# Designing a minibinder against a DUF3168 protein

How can a small helical protein grip a surface of strands and loops that mixes greasy side chains, charged groups and exposed backbone? Covering nonpolar atoms is generally favourable, but polar groups stripped of water need new partners. The target posing this problem is a DUF3168 domain-containing protein from Gammaproteobacteria.

Target sequence: MIEADLRTALLASAAVTALVEQRVAAGVLPEGEVRPYITYALVAGQRLGSLSSSGATRQARMQLNCFSANYGQAKAIAEAAQEALEASALFEAVFNGDQDTYDPTAKLHGVILDYSLWQSPA

Starting binder, 73 residues: SRVLASLSPKDRAFAEKNIRFLEENGLGDLVDMTFDPRVSPAEVVEELQRRLSGYSVNPFYFVKMVRIIRRAQ

Folding the sequences together gives this model.
């Protein structure tokens, strides 16, 4: 549900698609992918539903992994992804932090984004 | 307050309504945190969740308030 809205928000961004095209997927991409991509996952043990007397509120904590063979491009993907999430009308996105990483086996630079996404379906 | 003056009328009315709720309920320090650029939006939202758990209110509206204010800063 909210994962689908996350993917929709990312793919609606011209800045994101210019960098990763349609390579936005839950979990992992096929082994050997060296082209720029984004993967996302729900953070384990932190899927929460918040309810109040006035309506249902949902919160999901999401990890986005932005990868490229080029370090500057990995940073650019992460910046575009942040802008896409924060501009989307599908949820209220709150940035928790980021982390640079490197996958020496794949030879890919990564930026890991941590986001809390809030929705009020009613 | 300069931040509030810079908002669209709709966003300002929304923010002011939520600020008024916080101040009327003795939670004015949460308003101070919302405007304090040294406190991250994530930290404000975490504290809002913790402090508002005892009230029958939808936390979504306060999260939206924080984002509206921080975008204008």
């Amino acid at each position: 549900m909210i994962e689908a809205d996350l993917r929709t928000a990312l793919l609606a961004s011209a800045a994101v698609t210019a960098l990763v095209e349609q390579r936005v997927a839950a979990g992992v991409l096929p082994e050997g992918e060296v082209r720029p991509y984004i993967t996302y996952a729900l953070v384990a043990g932190q899927r929460l539903g918040s309810l109040s007397s006035s309506g249902a509120t949902r919160q999901a904590r999401m990890q986005l992994n932005c990868f490229s063979a080029n370090y500057g491009q990995a940073k650019a993907i992460a910046e575009a992804a942040q802008e896409a999430l924060e501009a989307s009308a599908l949820f209220e996105a709150v940035f928790n932090g980021d982390q640079d990483t490197y996958d020496p086996t794949a030879k890919l630079h990564g930026v890991i984004l941590d986001y809390s996404l809030w929705q009020s379906p009613a | 307050s300069r931040v509030l003056a810079s908002l669209s009328p709709k966003d300002r009315a929304f923010a002011e309504k939520n600020i008024r709720f916080l101040e009327e309920n003795g939670l004015g320090d949460l308003v101070d945190m919302t405007f304090d650029p040294r406190v991250s939006p994530a930290e404000v939202v975490e504290e809002l969740q913790r402090r508002l758990s005892g009230y029958s209110v939808n936390p979504f509206y306060f999260v939206k308030m924080v984002r509206i204010i921080r975008r204008a800063q």

All structures and binding effects here are computed, and none is measured.

In the starting model, binder residues V45 and Q49 in helix 3 and P59, F60 and V63 in helix 4 gather around target W118, while binder K64 and R67 meet target E92. Each mutant is compared with the parent sequence, meaning the best design so far. Residues belong to the binder unless labelled as the target's.

## Mutant 1

Problem: Is S56→M/F60→R a predicted upgrade?

Solution: No, a large downgrade. In the parent sequence, loop residue S56 has no lasting target contact, while F60 lies against target E92, W118, Q119 and S120. Losing that ring may be costly, but the mutant cannot be placed reliably on the target, so its contacts are unknown.

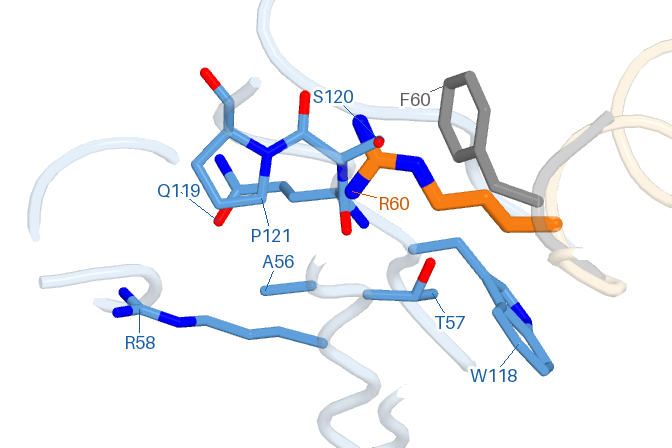
F60→R is overlaid on the parent pose near target W118, Q119 and S120, with the old side chain gray, the new one orange and target residues blue. Each close-up shows one of several predicted models, with close polar atoms joined by dashes; some don't hold up in repeat predictions, and the text doesn't count them.

## Mutant 2

Problem: Is N58→L/V63→W predicted to bind less or more avidly than the parent sequence?

Solution: Far less avidly, with no dependable binding mode in the model. Leucine lacks the polar side chain of loop residue N58, which hydrogen-bonds to target T57. Tryptophan may crowd the spot where V63 meets target W118. Either change could be responsible.

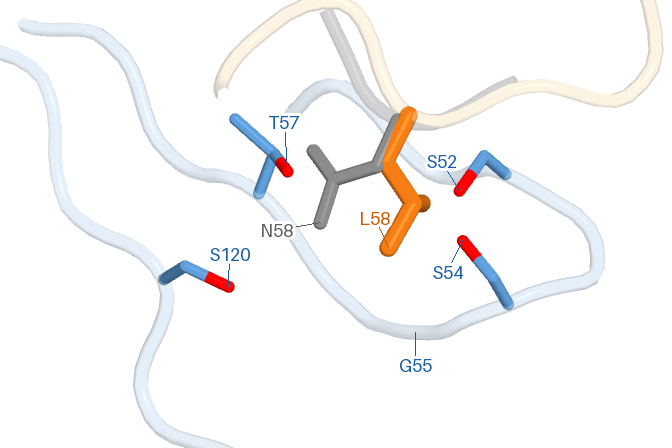
N58→L is overlaid on the parent pose near target T57 and S120.

## Mutant 3

Problem: Predict the effect of S56→N/V57→H on complex formation.

Solution: It is predicted to be essentially unaffected. Neither loop position engages the target consistently, before or after, which may explain the tolerance. The parent sequence stays.

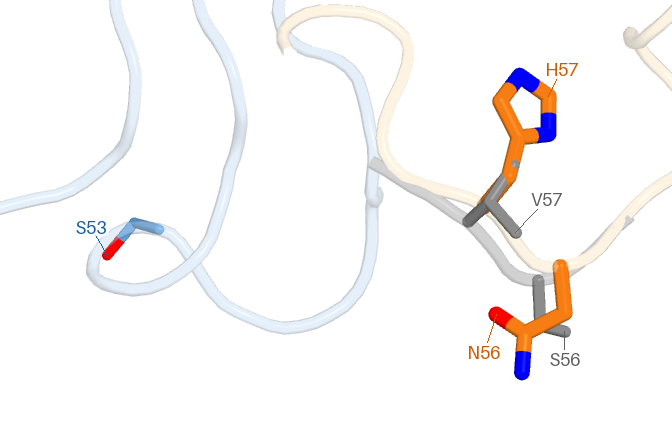
S56→N/V57→H is shown with target S53.

## Mutant 4

Problem: What does N58→Y/R71→N do to predicted affinity?

Solution: It reduces it sharply, leaving the binder's placement uncertain. A bulky ring replaces the small amide beside target T57 and may not fit. R71, in helix 4, only grazes target E86, but its shortening cannot be ruled out as a cause.

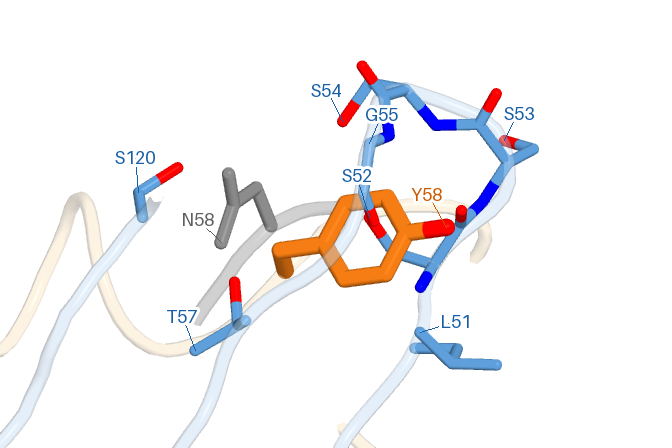
N58→Y is overlaid on the parent pose near target S54, G55 and T57.

## Mutant 5

Problem: What is the expected affinity change for P59→M/F60→R?

Solution: A decrease. M59 keeps proline's contact with target W118 and adds packing against target T57, to which both new residues make backbone hydrogen bonds. R60 forms a salt bridge with target E92 and a hydrogen bond to the backbone of target A89, but lacks phenylalanine's contact with target W118.

Elsewhere, V63 gains contact with target E92, V45 leaves target V94, and R67 stops packing against target A93. The new polar bonds apparently do not repay the lost packing.

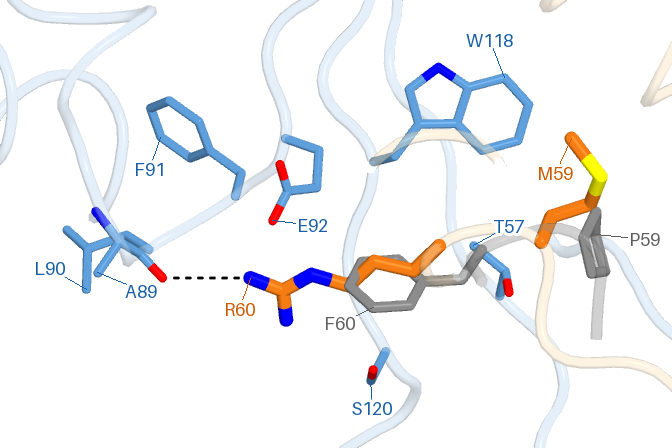
P59→M/F60→R is shown with target T57, A89, E92 and W118.

## Mutant 6

Problem: Can I order S56→Y/V63→N without worrying about losing binding?

Solution: No, predicted binding drops steeply, and no convincing complex emerges. S56 has no steady partner to lose, whereas V63 rests on target W118. A polar amide plausibly suits that ring poorly, though the tyrosine may also interfere.

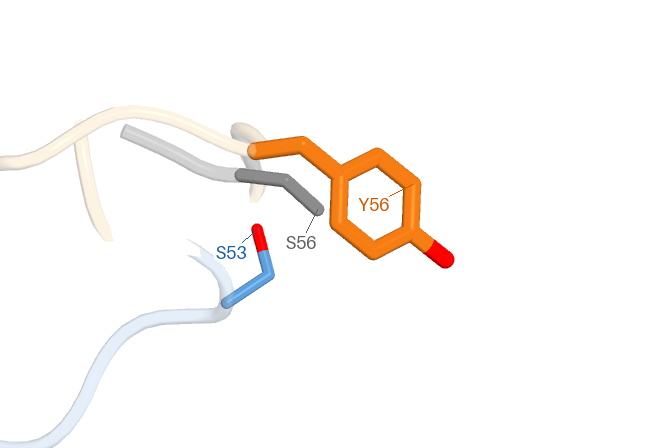
S56→Y is overlaid on the parent pose near target S53.

## Mutant 7

Problem: Is Q49→R/F60→M a predicted upgrade?

Solution: No, a large downgrade, without a trustworthy bound structure. Both original residues touch target W118. Adding a charge at one while removing the flat ring at the other may disrupt the packing around it.

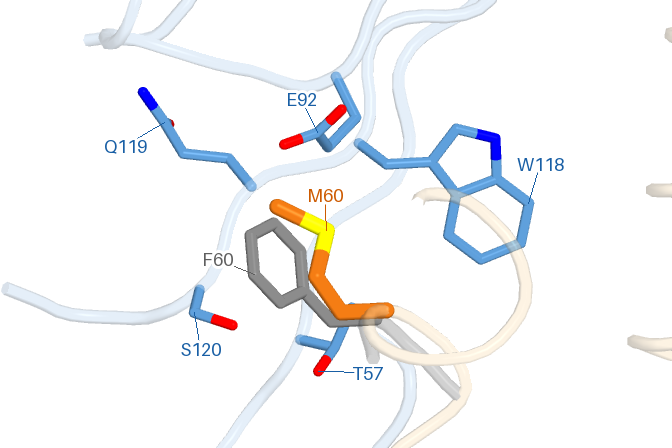
F60→M is shown with target E92, W118 and S120.

## Mutant 8

Problem: Should we expect N58→S/V63→M to bind less or more avidly than the parent sequence?

Solution: Much less avidly, by prediction, and its contacts cannot be assigned. Serine stays polar but has less reach toward target T57, while methionine stays nonpolar but needs more room beside target W118. Shape may matter at either position.

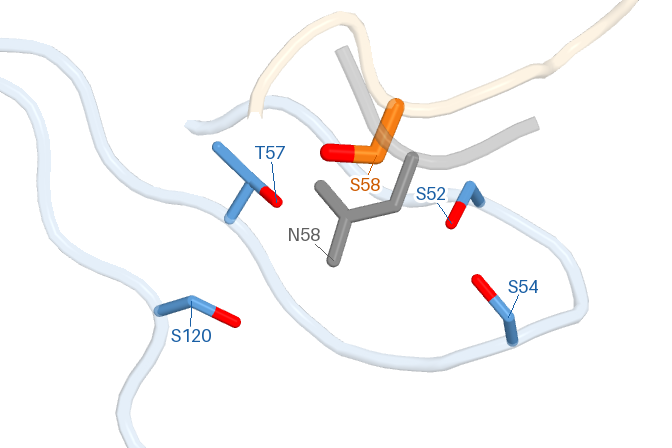
N58→S is overlaid on the parent pose near target S54 and T57.

## Mutant 9

Problem: Predict the effect of F60→L/R71→K on complex formation.

Solution: It is predicted to be strongly disfavoured, with no clear docking arrangement. Lysine preserves the charge near target E86. The likelier culprit is leucine, which offers target W118 no aromatic face, though this pair does not isolate it.

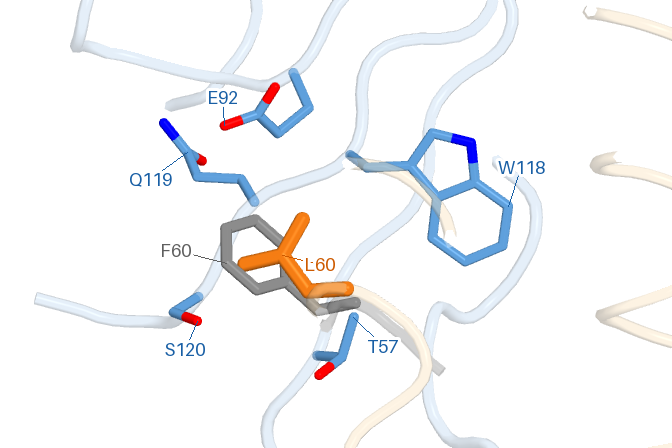
F60→L is shown with target E92, W118 and Q119.

## Mutant 10

Problem: What does A42→D/R67→K do to predicted affinity?

Solution: It reduces it greatly, and the bound geometry is unresolved. R67 forms a salt bridge with target E92 and hydrogen-bonds to the backbone of target E86 and A93, a network lysine may be unable to span. Aspartate also adds charge in helix 3, where A42 brushes target V94, F95 and N96.

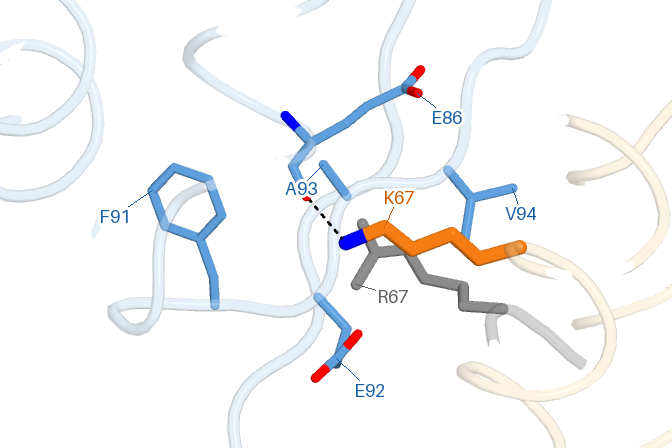
R67→K is shown with target E86, E92 and A93.

## Mutant 11

Problem: What is the expected affinity change for E46→D/F60→Y?

Solution: An increase. Tyrosine keeps an aromatic ring against target E92, W118, Q119 and S120. Position 46, in helix 3, makes no persistent contact with either side chain. These contacts do not explain the gain, and neither change can be credited alone. Both enter the parent sequence.

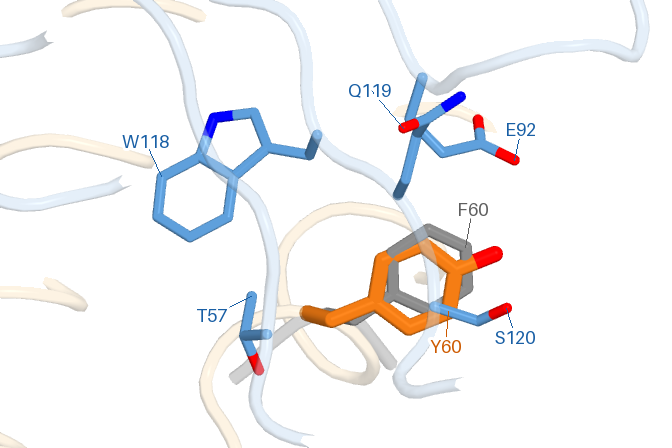
F60→Y is shown with target E92, W118, Q119 and S120.

## Mutant 12

Problem: Can I order A42→L/Y60→L and expect to keep binding?

Solution: No, binding is predicted to fall heavily, with no reliable fit to the target. L60 removes the ring beside target W118, and L42 adds bulk where alanine just reaches target V94, F95 and N96. Both could hurt.

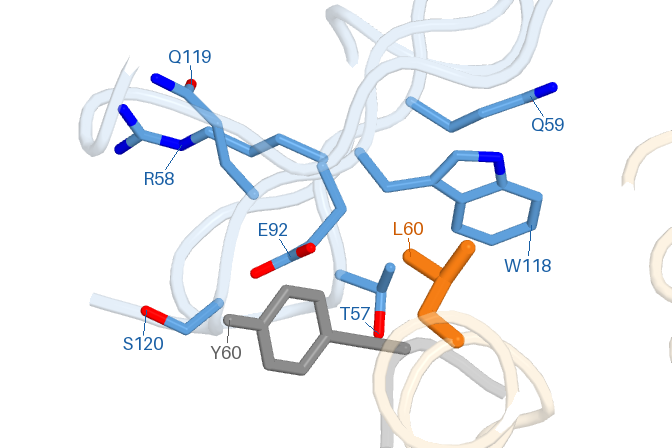
Y60→L is overlaid on the parent pose near target E92 and W118.

## Mutant 13

Problem: Is A42→Q/Y60→F a predicted upgrade?

Solution: No, a large downgrade, yielding no credible complex. Phenylalanine already packs against target W118 in the starting design, so suspicion falls mainly on glutamine. It may be too large for the space beside target V94, F95 and N96.

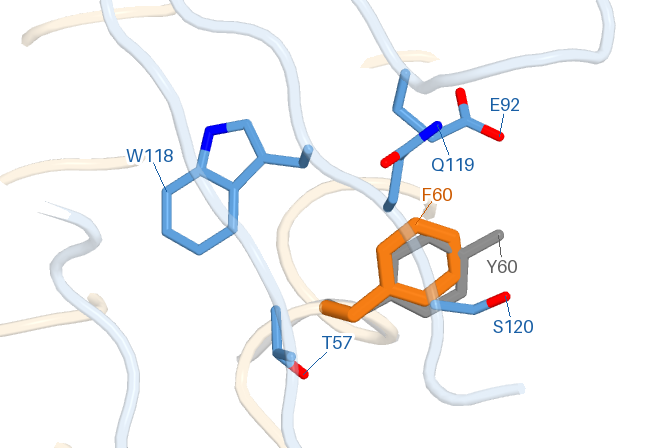
Y60→F is shown with target E92, W118 and S120.

## Mutant 14

Problem: Is N58→G/K64→L predicted to bind less or more avidly than the parent sequence?

Solution: Far less avidly, with no well-defined placement in the model. In the parent sequence, N58 hydrogen-bonds to target T57 and touches target P121, while K64 lies against target E92. Glycine may loosen the loop, and leucine removes a positive charge beside an acid.

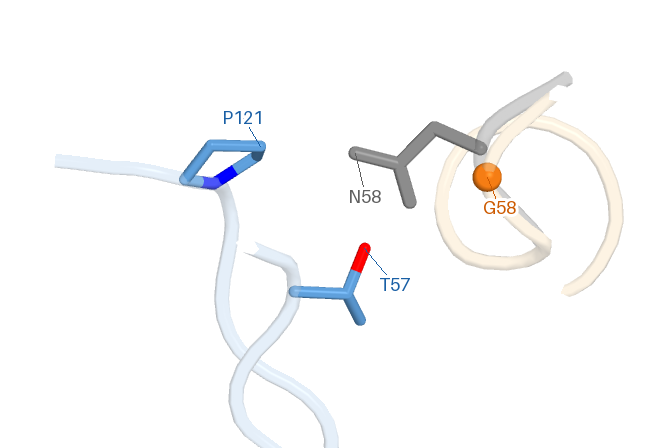
N58→G is overlaid on the parent pose near target T57 and P121.

## Mutant 15

Problem: Predict the effect of E23→R/R71→K on complex formation.

Solution: It is predicted to be favoured. R71 has no stable contact in the parent sequence, whereas K71 hydrogen-bonds to the backbone of target E86. That bond may help, but so might the charge reversal at position 23 in helix 1, although neither residue there steadily touches the target. N58 loses its hydrogen bond to target T57, suggesting that bond is dispensable. Both changes are carried forward.

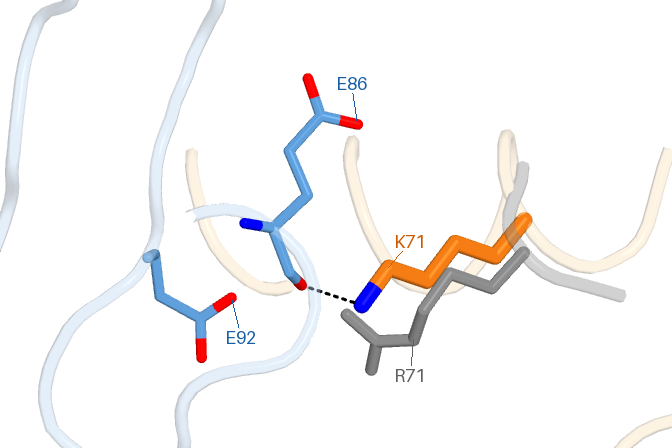
R71→K is shown with target E86 and E92.

## Mutant 16

Problem: What does Q49→N/R67→L do to predicted affinity?

Solution: It reduces it greatly. The shorter N49 still touches target W118 but no longer reaches target R47. L67 rests against target E92 and V94, giving up the salt bridge to target E92 and the bonds to the backbone of target E86 and A93, plausibly the main cost. N58 regains its bond to target T57, but N58, Y60 and Y61 all lose contact with target P121.

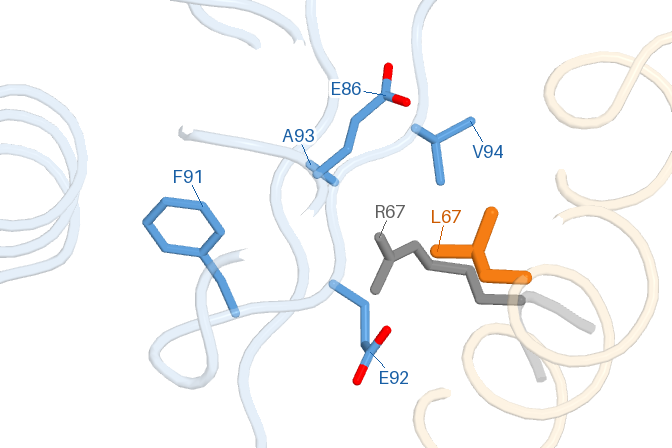
R67→L is shown with target E86, E92, A93 and V94.

## What this target wants

The best design is mutant 15, which carries E23→R/E46→D/F60→Y/R71→K and is predicted to bind far better than the start, with a confidently modelled interface.

Final sequence: SRVLASLSPKDRAFAEKNIRFLRENGLGDLVDMTFDPRVSPAEVVDELQRRLSGYSVNPYYFVKMVRIIRKAQ

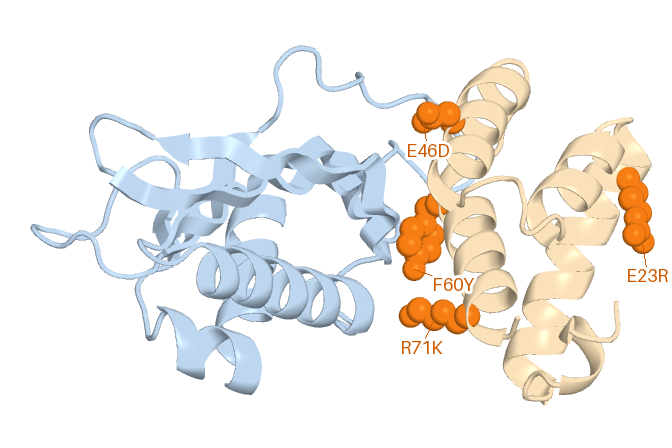
The final complex shows the target in pale blue and the binder in pale orange, with side chains that differ from the start as orange spheres.

The predictions favour a close-fitting shell around target W118, built from V45, Q49, P59, V63 and an aromatic residue at position 60. The best design has tyrosine there, which joins N58 and Y61 against target P121. Beside this shell they favour positive side chains: K64 against target E92, R67 linking that acid to the backbone of target E86 and A93, and K71 reaching the backbone of target E86.

They also favour keeping a small alanine at 42, asparagine at 58 and a compact valine at 63, and avoiding nonaromatic residues at 60 or replacements for R67. Every mutant that departs from these preferences fares worse, but because changes come in pairs, each rule about a single position remains an inference.